The target is ACR, a protein from Pelotomaculum, and the sequence shown may be just one domain of it. The binder is a 121-residue nanobody, and both chains are numbered sequentially, without an antibody numbering scheme.

Target: MQLMNITNGAVLAEVIRVAGDFKTRLKGLIGRTGLKDDEALIIQPCSSVHTCFMSFTIDVVFLSSELYILRTMEHMRPYRFSPIIAGSRMVVELPAGRLAATSTGVGHQLKLLVKEAL

Starting nanobody: QVQLVESGGGSVQAGGSLRLSCAASGVTDSIFLWGWFRQAPGKQREFVAAILIIVGLPYYADSVKGRFTITRDNAKNTMYLQMDSLKPEDTAVYYCNANVVEGGVVRSPYWGQGTQVTVSS

Folding the sequences together gives this model.
Amino acid sequence: MQLMNITNGAVLAEVIRVAGDFKTRLKGLIGRTGLKDDEALIIQPCSSVHTCFMSFTIDVVFLSSELYILRTMEHMRPYRFSPIIAGSRMVVELPAGRLAATSTGVGHQLKLLVKEAL
Amino acid sequence: QVQLVESGGGSVQAGGSLRLSCAASGVTDSIFLWGWFRQAPGKQREFVAAILIIVGLPYYADSVKGRFTITRDNAKNTMYLQMDSLKPEDTAVYYCNANVVEGGVVRSPYWGQGTQVTVSS
């Protein structure tokens, strides 16, 4: 399964982790030294995030229900809080620098791709 | 163990309609992406439609947009594919497919056994 920027064709991640609530989200990242290069953490429902108890920086993407990017936060440092992003229904957390490396920004659309038949 | 059971396949004349069902059981966490692939004789399996469950977002292959509608009944843990304006080119075995979350990770998909759809001229 891939997370893709369909606006520009870039692949953002190939390993998808999911957190459905604060407790699960907290477990997904606490105690880790980083996200792997091909990892994404999807958080929903989510209109704000924090990086408390983390020991590494991340890139953050706030998404509408149609997966349009409403807001990005690049290199979000530990022990920070985002503002509340109106209309956000899902958040994706990526390795720091991934947004810049893929030229991914506000107004772009993402898609979760099922690998077609092999 | 996760199991997907398709039903609703059959034979129909071109221009007709069918509704496929996929019932899921044995899901310990959640379904992340739930959909349909199809395989015609001598061809590779191809994507038809899916729902991204967490936001309710449907996806369709270009060849079926406007003719097929994917929906879910949360109470019955069942997904449906309404197929309208069927064409002979839609003849295939249709497979239900689901990526589930296990251990906080989206896993490789589970597959149903398949149901035959035959559209005659």

The site combines hydrophobic strand residues, including I16, V18, L67, M90 and L112, with the N-terminal M1 and loop residues such as E66 and V114. All structures and outcomes here are computed predictions, not laboratory measurements. Each trial is compared with the parent sequence, the best design up to that point.

## Trial 1: Position 57

With L57R in CDR2, the modelled interface deteriorates. Leucine lies against target E66 and L67, whereas arginine reaches S65 and forms a salt bridge with E66 but leaves L67. Binder Y59 also loses target K111. The charge pair apparently does not repay the lost packing.

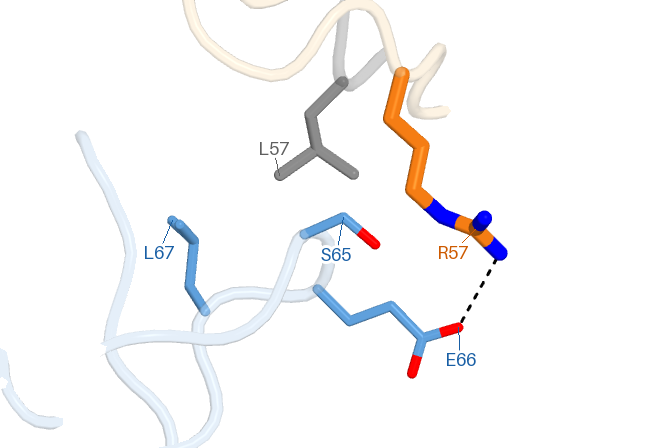
L57R is shown near target S65, E66 and L67, with the old side chain gray, the new one orange and target residues blue. Only one of the repeated predictions is pictured each time, with dashes for its possible hydrogen bonds; a bond that most other predictions lack is treated as absent in the text.

## Trial 2: Position 54

I54N leaves the modelled interface essentially unchanged. Asparagine keeps this CDR2 position against target Q44 but gives up M90, suggesting that isoleucine gains little from the methionine. The parent sequence stays.

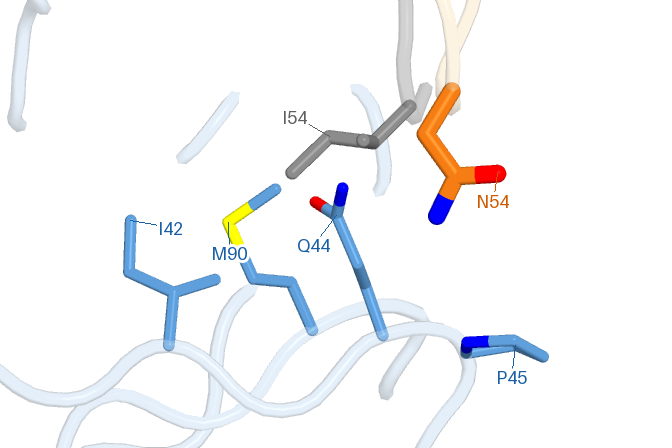
I54N is shown with target I42, Q44, P45 and M90.

## Trial 3: Positions 33 and 109

Under L33Y/P109D, the modelled interface deteriorates sharply, and the nanobody can no longer be placed reliably. In the parent sequence, L33 of CDR1 rests on target M1 and V114, while P109 of CDR3 has no consistent partner. Added bulk or a new negative charge could be responsible.

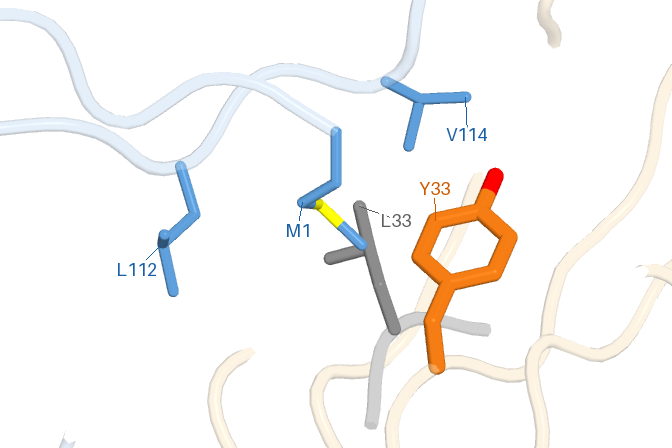
L33Y is shown with target M1, L112 and V114.

## Trial 4: Positions 33, 55 and 105

The modelled interface holds about level with L33Y/V55T/V105L, which is not kept. Binder Y33 retains target M1 and V114, and L105 retains R17. T55 only grazes target S65, where valine sat firmly, along with L67 and M90. Binder L52 loses L67, and V101 loses V18. Tyrosine can evidently fit at 33, which casts suspicion on P109D in trial 3 without isolating it.

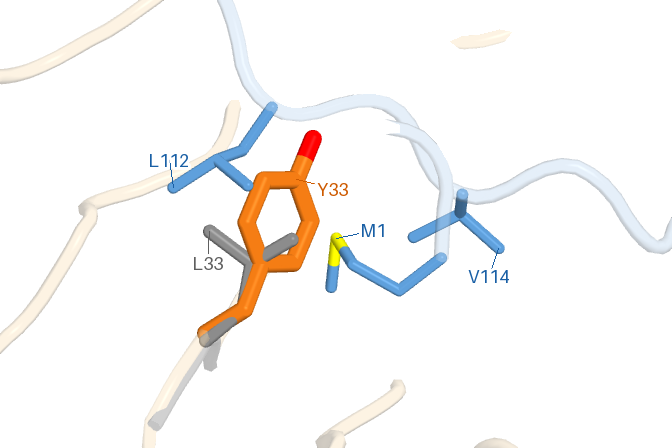
L33Y is shown beside target M1, L112 and V114.

## Trial 5: Position 97

N97Y improves the modelled interface and enters the parent sequence. At the base of CDR3, asparagine hardly reaches target V114, while tyrosine lies against it. The ring plausibly helps by covering this nonpolar side chain.

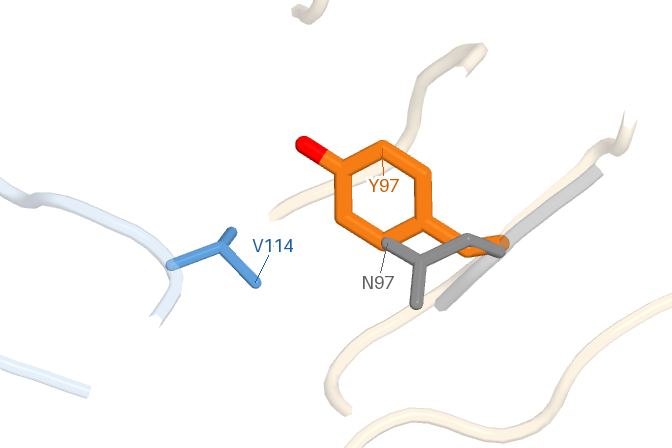
N97Y is shown with target V114.

## Trial 6: Positions 33, 54 and 59

With L33V/I54F/Y59W, the modelled interface improves, and all three mutations are carried forward. Binder F54 adds target P45 and R89 to Q44 and M90, a surface well suited to a flat ring. Position 59 moves from target K111 to the hydrophobic L112, and the shorter V33 keeps M1 but releases V114. Binder V55 gains R89, while framework R45 loses target L118. Broader aromatic packing is a likely explanation, though no one mutation can take the credit.

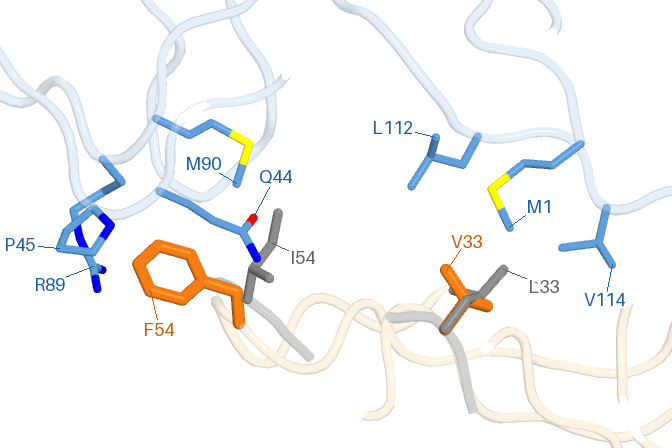
I54F and L33V are shown with target M1, Q44, P45, R89, M90, L112 and V114.

## Trial 7: Positions 97, 99 and 104

Y97K/N99L/G104Y makes the modelled interface deteriorate severely, leaving no dependable pose. These CDR3 mutations replace the ring on target V114, the asparagine on M1, and a glycine whose backbone hydrogen-bonds to that of V18. Glycine permits conformations that tyrosine resists, but any of the three could be the cause.

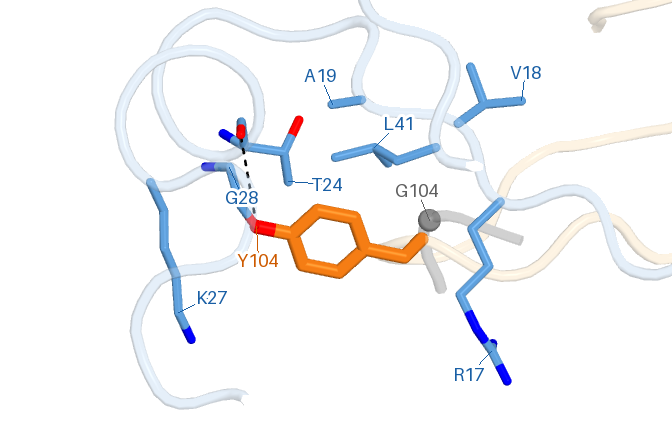
G104Y is shown with target R17, V18, A19, T24, K27, G28 and L41.

## Trial 8: Position 108

S108T makes no appreciable difference to the modelled interface and is set aside. The CDR3 serine has no regular contact, and threonine merely brushes target A117. Binder R45 gains packing and a salt bridge with target E116, without evident benefit.

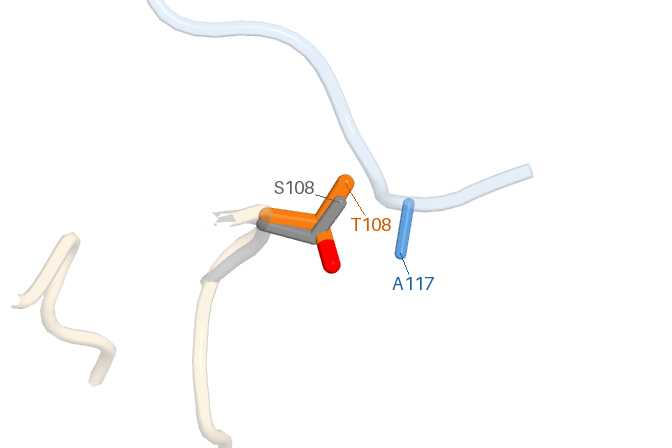
S108T is shown with target A117.

## Trial 9: Positions 54 and 104

The modelled interface deteriorates markedly with F54I/G104M. Binder I54 keeps target Q44 and M90 but surrenders P45 and R89. M104 preserves the backbone hydrogen bond to target V18 and adds packing on T24 and G28. The loss may reflect the missing ring, strain from replacing glycine, or both.

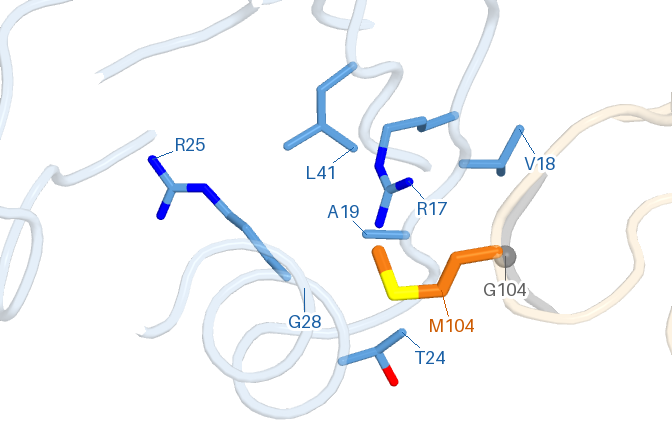
G104M is shown with target R17, V18, A19, T24, R25, G28 and L41.

## Trial 10: Position 109

On introducing P109K, the modelled interface deteriorates. Proline only skims target K115, whereas lysine hydrogen-bonds to its backbone. That added bond does not explain the decline, though losing proline's rigidity might.

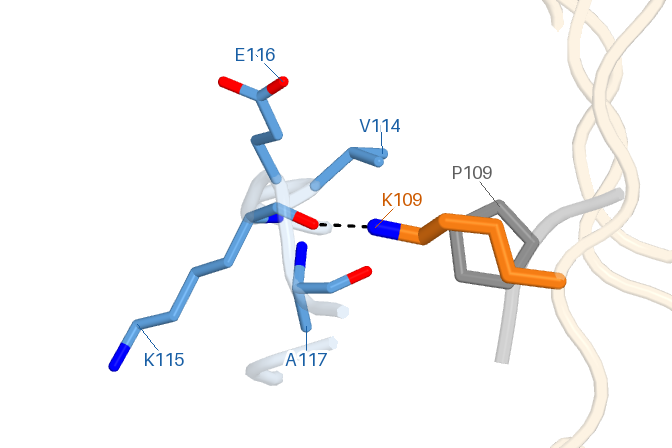
P109K is shown with target V114, K115, E116 and A117.

## Trial 11: Positions 54, 99 and 105

F54L/N99R/V105E causes the modelled interface to deteriorate steeply, and no trustworthy pose emerges. The mutations remove the ring from the patch around target P45 and put charges where binder N99 meets M1 and V105 meets R17. Glutamate could in principle pair with R17, but nothing here shows that it does, and the three effects cannot be separated.

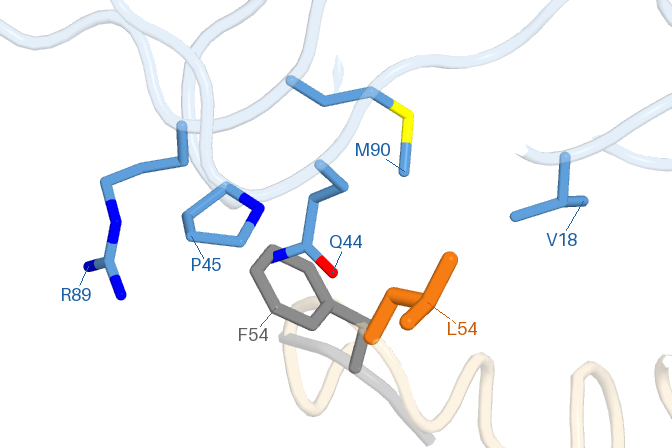
F54L is shown with target V18, Q44, P45, R89 and M90.

## Trial 12: Position 53

After I53L, the modelled interface is much as before, and the parent sequence stands. Neither side chain at this CDR2 position engages the target consistently, so a swap of similar size and chemistry probably has little to disturb.

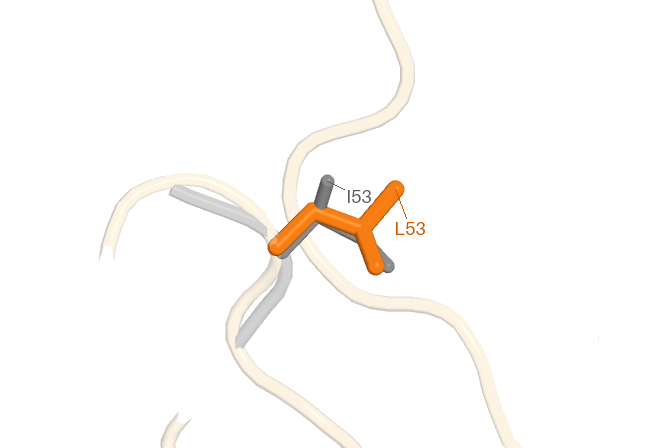
I53L is shown, with no target residue close enough to be drawn.

## Trial 13: Positions 97 and 109

Y97D/P109K improves the modelled interface, and the pair joins the parent sequence. Binder D97 retains only a light touch on target V114, but K109 hydrogen-bonds to the K115 backbone and lies along E116 and L118. Binder F37 gains K115, R45 gains E116, and W59 forms a hydrogen bond to the backbone of L112, while F32 loses target I42.

P109K alone is unfavorable in trial 10, so the residue at 97 changes the result. Removing the ring may let the target's C-terminal stretch settle closer, or aspartate may balance the added positive charge. Y97D is not tested alone.

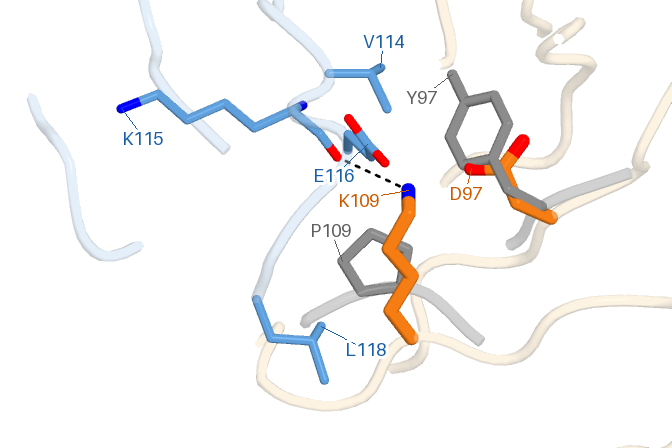
P109K and Y97D are shown with target V114, K115, E116 and L118.

## Trial 14: Positions 54 and 59

With F54E/W59F, the modelled interface deteriorates drastically, and the binder's position becomes uncertain. Glutamate puts a charge where the ring covered target Q44, P45, R89 and M90. Phenylalanine is smaller than the tryptophan resting on target L112 and V114, and lacks the indole NH that can donate a hydrogen bond to the L112 backbone. Either loss could matter.

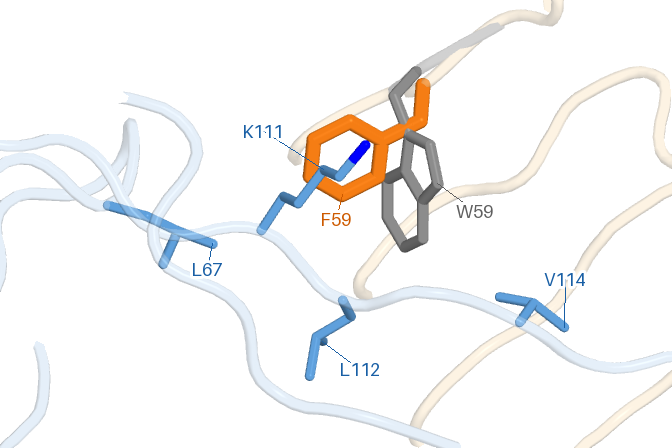
W59F is shown with target L67, K111, L112 and V114, the variant laid onto the earlier design's pose.

## Trial 15: Positions 33, 103 and 108

The modelled interface deteriorates under V33L/G103D/S108N. Binder L33 regains target V114, while W59 shifts toward L67 and K111, losing V114 and its hydrogen bond to L112. K109 also loses its bond to target K115. Neither D103 nor N108 finds a stable partner, and the light touch of S108 on target L118 disappears. Leucine may crowd the tryptophan, although the CDR3 mutations could also contribute.

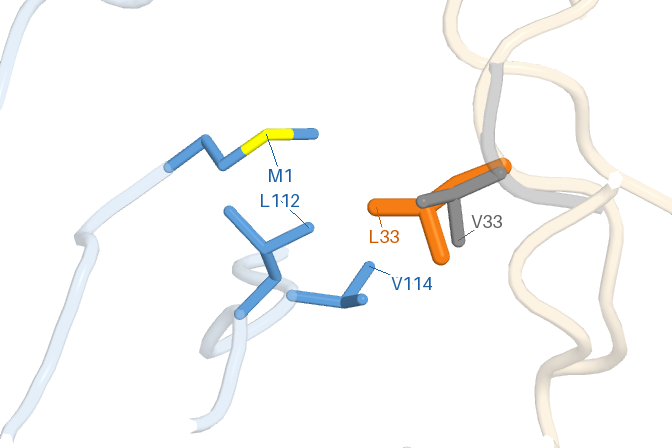
V33L is shown with target M1, L112 and V114.

## Trial 16: Position 106

V106F alone makes the modelled interface deteriorate greatly. This CDR3 valine sits against target M1 and I16 and pairs with the I16 backbone, whereas phenylalanine contacts R17 instead. The backbone bond between binder G104 and target V18 vanishes too. New contacts of binder F32 with Q44, W59 with K111 and V105 with T24 do not compensate. The ring seems too large to let CDR3 align with the target strand.

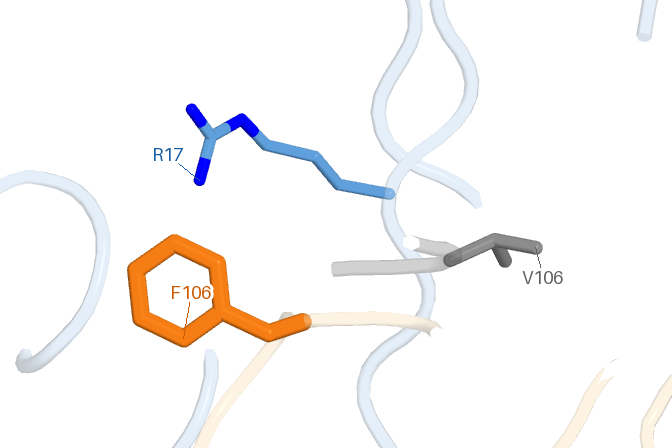
V106F is shown with target R17, the old binder laid onto the new pose.

## The resulting design

The best design comes from trial 13 and carries L33V/I54F/Y59W/N97D/P109K. Its modelled interface is confidently placed and greatly improved over the start.

Final nanobody: QVQLVESGGGSVQAGGSLRLSCAASGVTDSIFVWGWFRQAPGKQREFVAAILIFVGLPWYADSVKGRFTITRDNAKNTMYLQMDSLKPEDTAVYYCDANVVEGGVVRSKYWGQGTQVTVSS

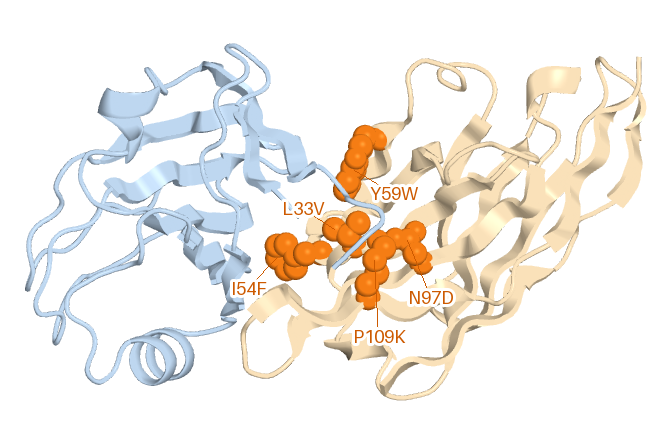
The whole final complex is shown with the target pale blue, the binder pale orange and the side chains that differ from the start as orange spheres.

The predictions favor a CDR3 that pairs its backbone with target I16 and V18, using a compact valine at binder 106 and probably glycine at 104. Around target M1, they favor retaining binder F32, V33 and N99, although these are not tested singly. In CDR2, the preferred arrangement has phenylalanine at 54 over target P45 and M90, leucine at 57 against L67, and tryptophan at 59 on L112 and V114. Along the target's C-terminal stretch, binder K109 is favored together with D97, but not with Y97.

The clearest things to avoid are a bulky ring at 106 and arginine at 57. Replacing G104, N99 or F54, or placing aspartate at 109, also looks risky, though that evidence comes from combined mutations. Overall, the predictions reward close packing and preserved backbone hydrogen bonds, while an added salt bridge is not enough by itself.